Mutations in a nanobody designed against the toxin YoeB

Target sequence, toxin YoeB from Candidatus Kaiserbacteria: MIIGYDRTFEKKYAKLSQKVREQFKKRRDLFIQDPYHPLLYNHALHEPYAGCRCISVTGDYRAIFYHVSDSIVRFINIGTHHELFGT

Starting nanobody (VHH) sequence: DVQLVESGGGLVQAGGSLGLSCAASGTIRSKNSMGWYRQAPGKQREMVATSLSTGGTYYADSAKGRFTISRDNAKNTVYLQMNSLKPEDTAVYYCNYRIIGVREPGPDYWGQGTQVTVSS

A model of the two together, with the target as the first chain:
Amino acid sequence: MIIGYDRTFEKKYAKLSQKVREQFKKRRDLFIQDPYHPLLYNHALHEPYAGCRCISVTGDYRAIFYHVSDSIVRFINIGTHHELFGT
Amino acid sequence: DVQLVESGGGLVQAGGSLGLSCAASGTIRSKNSMGWYRQAPGKQREMVATSLSTGGTYYADSAKGRFTISRDNAKNTVYLQMNSLKPEDTAVYYCNYRIIGVREPGPDYWGQGTQVTVSS
Repeated sequence: MIIGYDRTFEKKYAKLSQKVREQFKKRRDLFIQDPYHPLLYNHALHEPYAGCRCISVTGDYRAIFYHVSDSIVRFINIGTHHELFGT
Repeated sequence: DVQLVESGGGLVQAGGSLGLSCAASGTIRSKNSMGWYRQAPGKQREMVATSLSTGGTYYADSAKGRFTISRDNAKNTVYLQMNSLKPEDTAVYYCNYRIIGVREPGPDYWGQGTQVTVSS
């Protein structure tokens, strides 16, 4: 599996605390091995993120991605549930 | 096809310990996840602990620091050591097996379950 990151993800990731960045790396490594592991809560999203999926990073932090192909995933955003899905 | 046989359940006093085991047989893939889930009366089945054949162990928050999952790959067997047991741990404990490293979710395989009862 090849993982890509877009510009929005990289900008937000750089502003995260060291603890949250380390937790994302652990969840990414788990995702590569077992993308449907229960701790990831991997699920499809609806509008405005139709065609994307979400995994849990911490109790509050989420990462949004989509499948480019069967073997390529692209992360497009990361943030708290409120930051990503709140009005 | 995979068959799972759990053992080790029973009645134990609060603060006590209990060990569970689960043996898998049949067509076992080298890249798999084995683990323990539990279901208390009137509640949904929840993950307790998982062990990936590729390495790594993962715990629900309720299990961290009290429960230890381990595995014997040669025997296709997973173990759950439960320490400092509480009445809230009372549930049927189910062994689970899944193939990992696939894009789409594969089928889960489940044992028959073993009852764990923790008296106050």

The site centred on target residues Q33 to L39, a mostly looped stretch with helical residues at either end. It was flanked by the target's helical L30, by H67 and S69 in strands, and by M1 and D70 in loops. Residues are numbered sequentially along each chain, without an antibody numbering scheme. All structures and binding effects described here were predicted by computation, and none is an experimental finding.

In the starting nanobody, framework residue M47 lay against target P38 and L39. Within CDR2, T50 and T54 formed hydrogen bonds to target H37 and Q33 respectively, L52 rested on target Q33, and Y58 covered target L30, H37 and L39. Within CDR3, R98 and R103 formed salt bridges with target D34 and D70, I100 and P105 lay against target D34 and Y36, and G101 shared a backbone hydrogen bond with target Q33. Mutations always refer to the nanobody. Each design was built on and compared with the baseline, the best design up to that point, beginning with the starting sequence.

Predicted affinity after R103N stood far below that of the baseline. Besides pairing with target D70, the arginine had lain against target H67 and D70 and made a hydrogen bond involving the backbone with target Y36. Asparagine is shorter and uncharged, so it probably could replace neither the reach nor the salt bridge. No reliable binding pose was obtained, and the mutation was discarded.

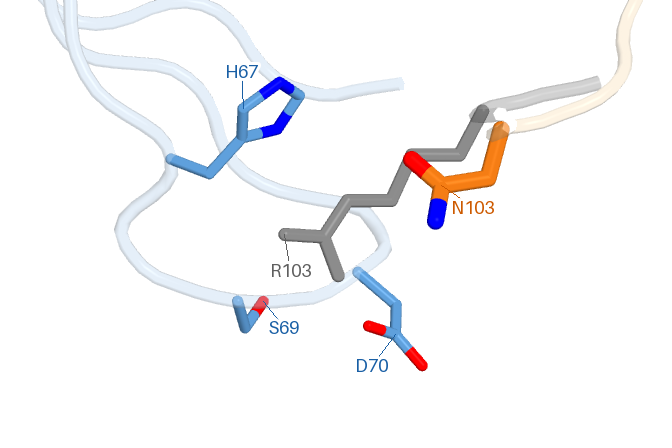
R103N overlaid on the baseline pose near target H67, S69 and D70, with the old side chain in gray, the new one in orange and target residues in blue. Here and below, any dashes link polar atoms that lie close in one sampled model; the text goes by what most predictions agree on, which may be fewer bonds.

The T50S+R98L+E104S variant's predicted engagement with the target faded sharply, and its position on the target was uncertain. Serine retained the hydroxyl with which T50 had bonded to target H37, and E104 had only grazed target Y36. Leucine, however, could not reproduce the salt bridge from R98 to target D34. That loss was a plausible cause, although the mutations were not separated. The baseline was retained.

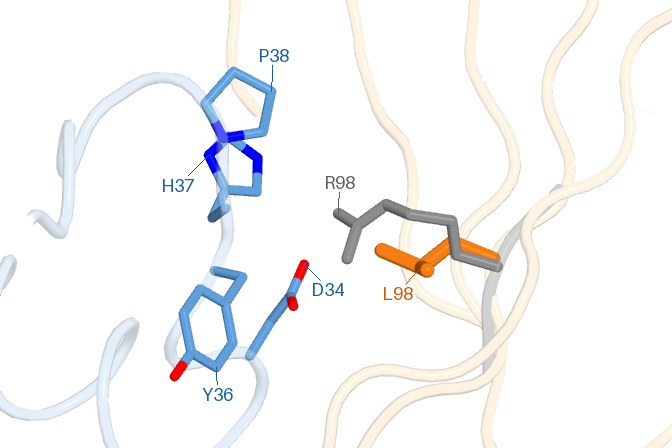
R98L superimposed on the baseline pose, with target D34, Y36, H37 and P38.

Once L52Q+Y58R+G101T was introduced, the nanobody was predicted to become a much weaker binder, with no dependable pose. The design made the side chain resting on target Q33 polar, replaced the ring over target L30, H37 and L39 with a flexible cation, and restricted the backbone that had bonded to target Q33. Poorer coverage of the two target leucines may have contributed. None of these mutations was kept.

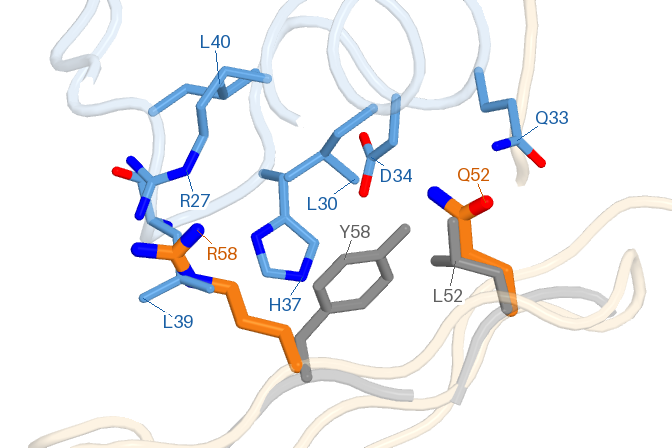
Y58R and L52Q placed on the baseline pose among target R27, L30, Q33, D34, H37, L39 and L40.

With T50Q, computed affinity fell far short of the baseline, and the design was rejected. Threonine had offered target H37 a hydroxyl close to the nanobody backbone. Glutamine can also form hydrogen bonds, but its amide lies farther out. Although no trustworthy pose was available, the result suggested that this position had little room for a longer side chain.

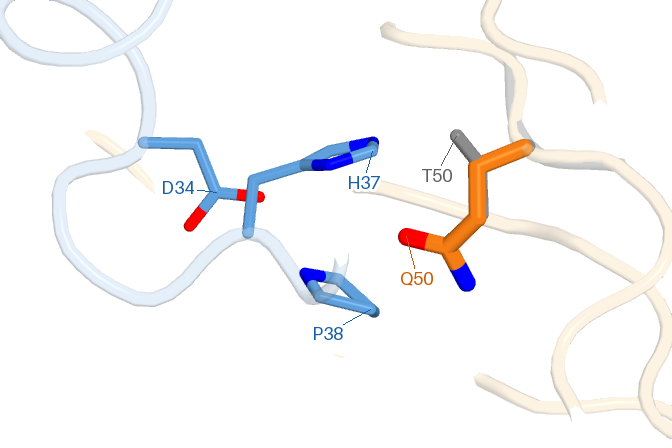
T50Q overlaid on the baseline pose beside target D34, H37 and P38.

For S33Q+T54S+I100T, modelled engagement dropped steeply and no clear binding mode emerged. The nanobody's S33, in CDR1, had lightly brushed target D34, against which I100 also lay. The design therefore lengthened one neighbour of that aspartate and made the other smaller and more polar, which may have disturbed the fit around it. Serine at position 54 preserved a hydroxyl that could bond to target Q33. The baseline did not change.

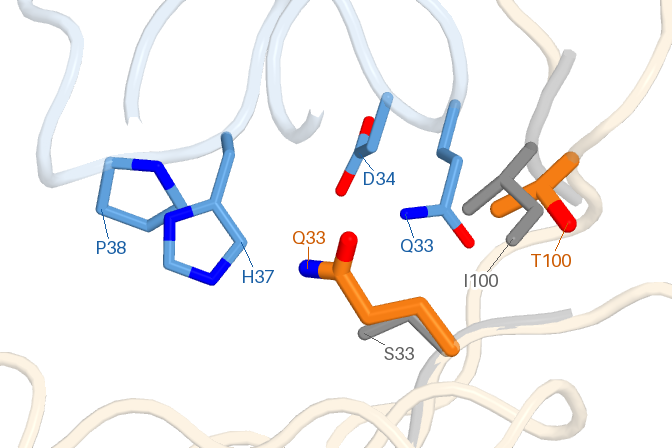
I100T and S33Q on the baseline pose, with target Q33, D34, H37 and P38.

Introducing G55R+I100L+G101P gave a far weaker predicted binder that could not be placed with confidence. Arginine added bulk where G55 had just reached target Q33, and leucine altered the branching of the side chain against target D34. Proline stiffened the loop and removed the amide hydrogen at position 101, whose backbone had bonded to target Q33. Any of these could have mattered, and all were dropped.

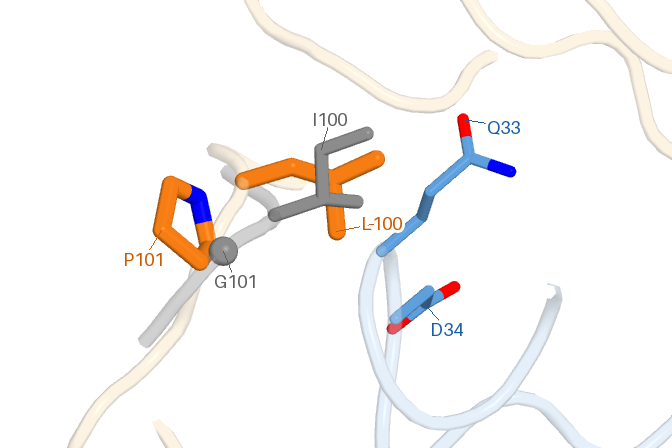
I100L and G101P superimposed on the baseline pose near target Q33 and D34.

Expected affinity after R98H lay well below that of the baseline, again without a reliable pose. Histidine is shorter than arginine and mostly neutral at physiological pH, making it a poor salt-bridge partner for target D34. Because this mutation was made alone, it supported more directly the inference that a long, positive side chain was needed here. R98 was retained.

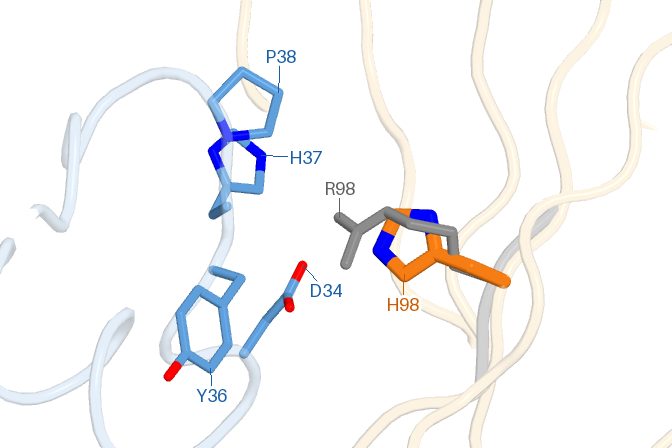
R98H overlaid on the baseline pose, with target D34, Y36, H37 and P38.

The S33A+T54G+V102F variant's engagement was predicted to fade, though less severely than in the preceding designs. Glycine removed the side chain that had bonded to target Q33, while alanine and phenylalanine replaced residues only marginally in contact with target D34 and P35 respectively. The missing hydroxyl at position 54 or the bulky ring at position 102 might have been responsible, but the pose was too uncertain to tell. The design was set aside.

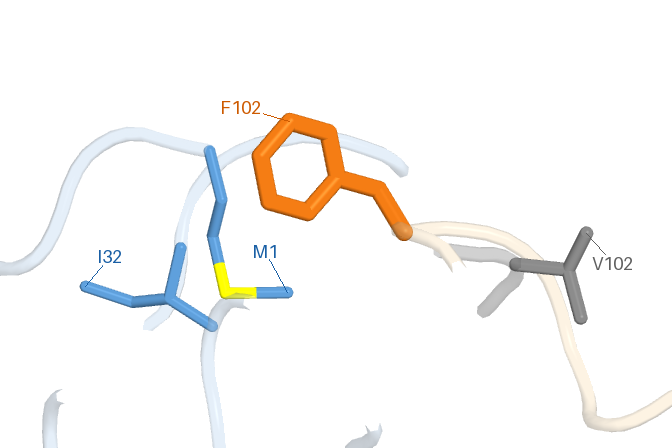
V102F placed on the baseline pose near target M1 and I32.

Once T54S+Y58F+V102I was introduced, the nanobody became a tighter binder in the prediction. S54 preserved the hydrogen bond to target Q33, and F58 still covered target L30, H37 and L39, so neither the threonine methyl nor the tyrosine hydroxyl was needed for those contacts. Whereas V102 had grazed only target P35, I102 also came lightly against target M1, Y36, H67 and D70. This wider reach may have helped, although no mutation could be credited individually. The design became the baseline.

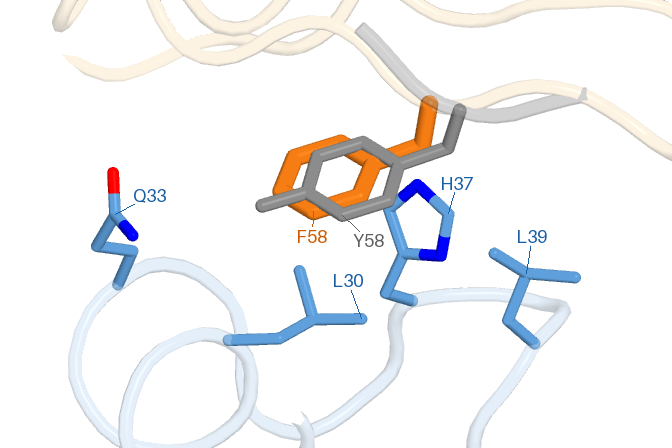
Y58F with target L30, Q33, H37 and L39.

Predicted affinity after S33E+R98Y+I100R was far lower than that of the new baseline, and no convincing pose was found. All three positions had bordered target D34. The design removed its arginine partner, brought a negative charge nearby and exchanged the adjacent isoleucine for arginine. The positive charge at position 100 apparently did not compensate for the other changes, and the mutations were discarded.

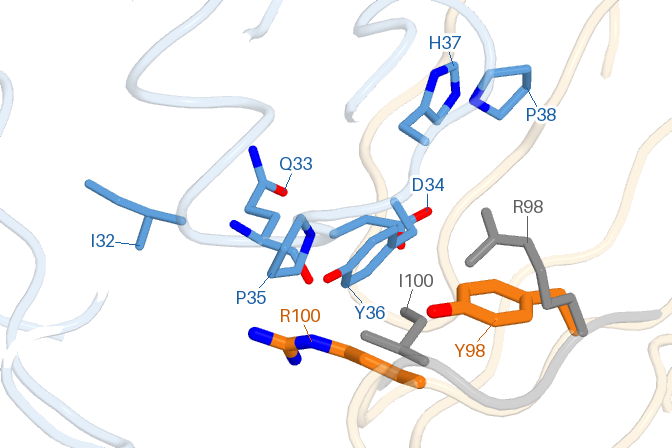
R98Y and I100R overlaid on the baseline pose along target I32, Q33, D34, P35, Y36, H37 and P38.

The G101R variant's modelled engagement with the target intensified. In this baseline, G101 no longer showed its original backbone bond to target Q33 and merely skimmed target P35 and Y36. Arginine did the same, so the contacts did not explain the gain. An effect on loop conformation or on longer-range attraction to the acidic site was possible but untested. G101R was carried into the baseline.

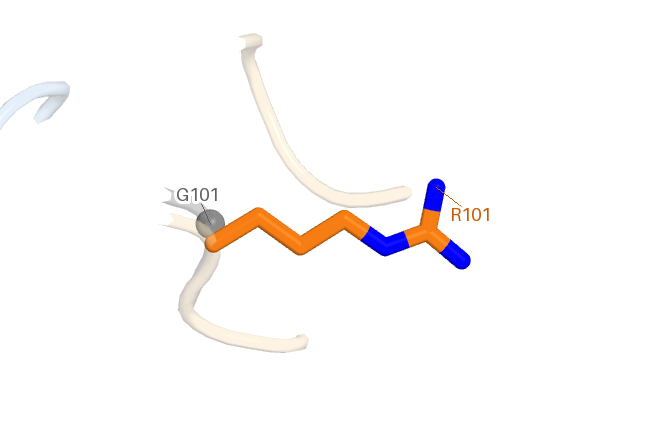
G101R, with no target residue near enough to be drawn.

With L52M in place, the nanobody was predicted to bind much more weakly. L52 by now rested on both Q33 and D34 of the target, whereas methionine maintained only the contact with Q33. The two side chains are similarly hydrophobic, which suggested that the compact, branched shape of leucine fitted this surface better than a flexible, unbranched chain. Leucine was kept.

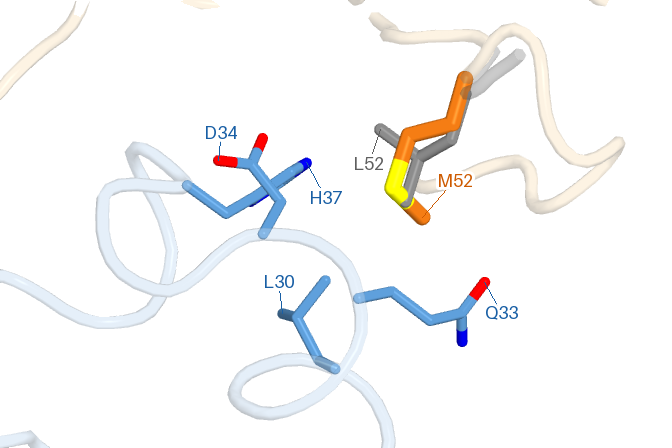
L52M beside target L30, Q33, D34 and H37.

Computed affinity after L52F+F58H+R103S stood far beneath the baseline, and the pose was unreliable. The design put a bulky ring against target Q33 and D34, a smaller and more polar ring over target L30, H37 and L39, and a short neutral residue opposite target D70. Losing R103 had already been costly alone and might have sufficed here, leaving the other mutations hard to judge. None was adopted.

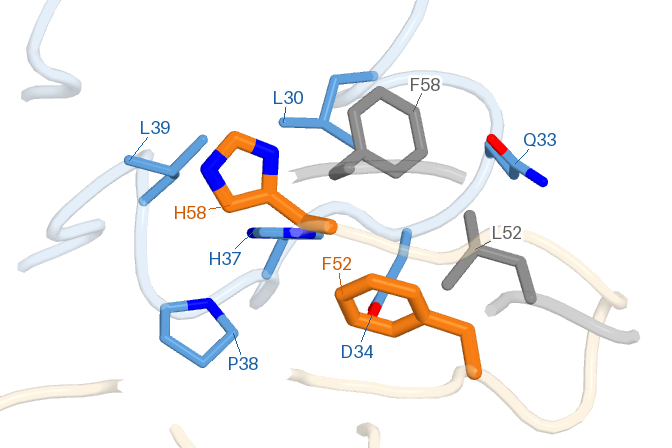
F58H and L52F with target L30, Q33, D34, H37, P38 and L39.

Predicted engagement of the S33F+L52M+Y59R variant declined markedly. F33 lay against target H37 and P38, where serine had only brushed target D34. M52 now reached target L30 and H37 as well as Q33 and D34, while R59 lost the tyrosine's faint contact with target L39. The broader contacts did not account for the decline, but the design included L52M, which had been unfavourable alone. Touching more of the target evidently did not ensure a better fit, and the baseline was retained.

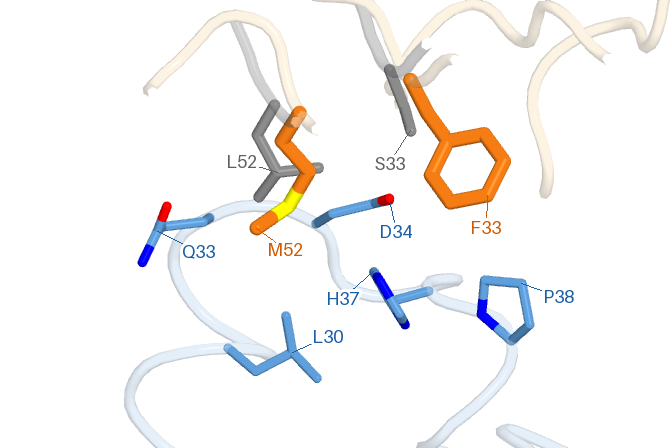
L52M and S33F among target L30, Q33, D34, H37 and P38.

Once T50F+L52D+F58Y was introduced, the nanobody was expected to be a far weaker binder, and it had no well-defined pose. Phenylalanine removed the hydroxyl that had bonded to target H37, and aspartate placed a negative charge where leucine had rested on target D34. Crowding and repulsion seemed likelier causes than the return to Y58, which had covered the same target residues as F58. The design was rejected.

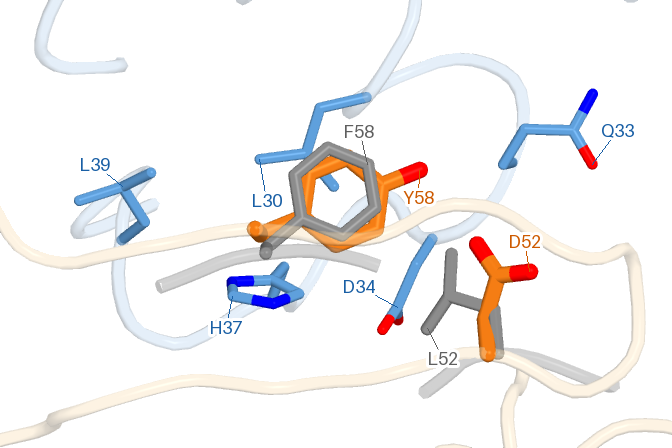
F58Y and L52D with target L30, Q33, D34, H37 and L39.

Modelled affinity after L52V+S54E+I102Y was much below that of the baseline, and the nanobody shifted on the target. The shorter V52 only grazed target Q33, D34 and H37, and E54 lost the hydrogen bond to target Q33 without finding another steady partner. Y102 lay against target M1 but gave up the isoleucine's other light contacts. A loosened hold by CDR2 was a reasonable explanation, though the mutations were not isolated. They were not carried forward.

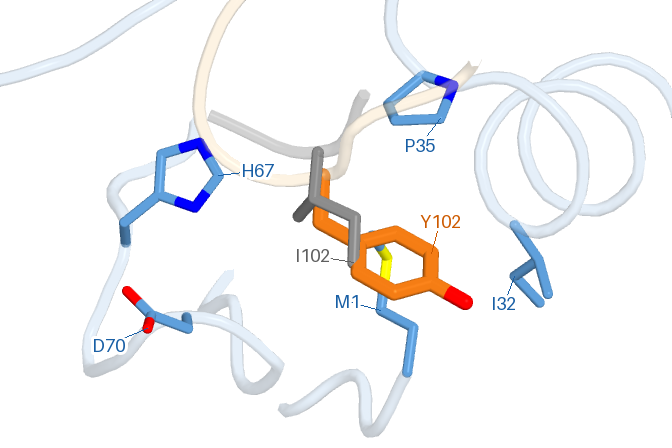
I102Y with target M1, I32, P35, H67 and D70.

The F58Y+I99V+D108S variant's computed engagement with the target strengthened. Y58 covered target L30, H37 and L39 as phenylalanine had, and CDR3 positions 99 and 108 made no persistent target contact before or after mutation. The contacts thus offered no explanation. Removing a negative charge or subtly reshaping CDR3 might have helped indirectly. This design became the baseline.

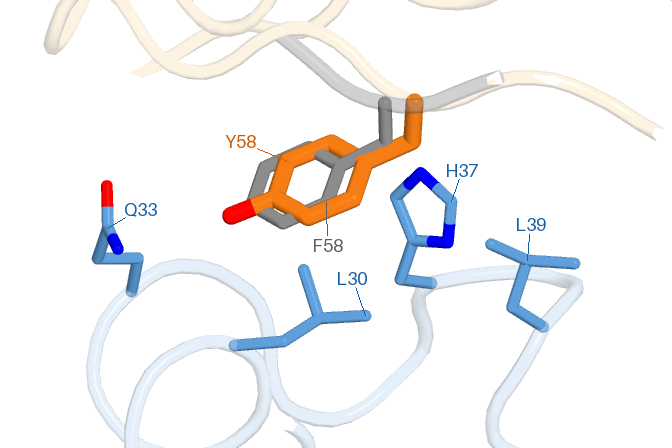
F58Y beside target L30, Q33, H37 and L39.

Introducing Y58W+R98E+R103P produced a much weaker predicted binder with no credible pose. Glutamate reversed the charge facing target D34, and proline removed the salt bridge to target D70 while constraining the residue that had bonded to target Y36. With both arginines gone, the effect of the larger ring over target L30, H37 and L39 could not be assessed. The baseline was left unchanged.

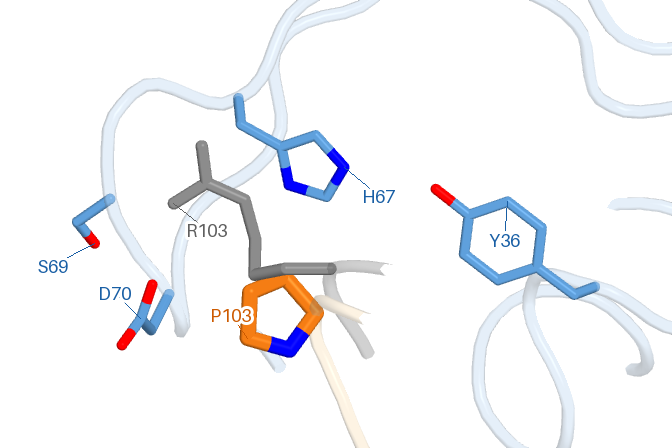
R103P overlaid on the baseline pose near target Y36, H67, S69 and D70.

The best design overall was the one obtained with F58Y+I99V+D108S. Relative to the start it carried T54S+I99V+G101R+V102I+D108S, position 58 having returned to tyrosine. Its predicted binding was far better than that of the starting nanobody, and its interface was modelled with confidence. It preserved the original side-chain contacts, while L52 also rested on target D34 and I102 on target M1.

Final nanobody sequence: DVQLVESGGGLVQAGGSLGLSCAASGTIRSKNSMGWYRQAPGKQREMVATSLSSGGTYYADSAKGRFTISRDNAKNTVYLQMNSLKPEDTAVYYCNYRVIRIREPGPSYWGQGTQVTVSS

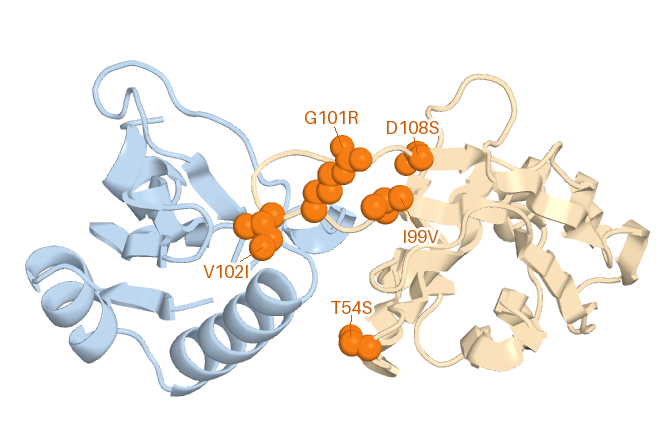
The final complex, with the target in pale blue, the nanobody in pale orange and side chains that differ from the start as orange spheres.

Taken together, the predictions favoured arginines at nanobody positions 98 and 103, paired with target D34 and D70. In CDR2 they favoured threonine at 50 for target H37, leucine at 52 against target Q33 and D34, a small hydroxyl-bearing residue at 54 for target Q33, and tyrosine or phenylalanine at 58 over target L30, H37 and L39. Isoleucines at 100 and 102 completed the preferred interface, along with M47 and P105, which were never varied. Arginine at 101 was favoured despite making little contact. The predictions argued most directly against replacing R98 or R103 with shorter, neutral residues, lengthening position 50, or altering the shape of L52. Combined mutations suggested, less firmly, that acidic residues near target D34 and larger side chains at position 33 should also be avoided.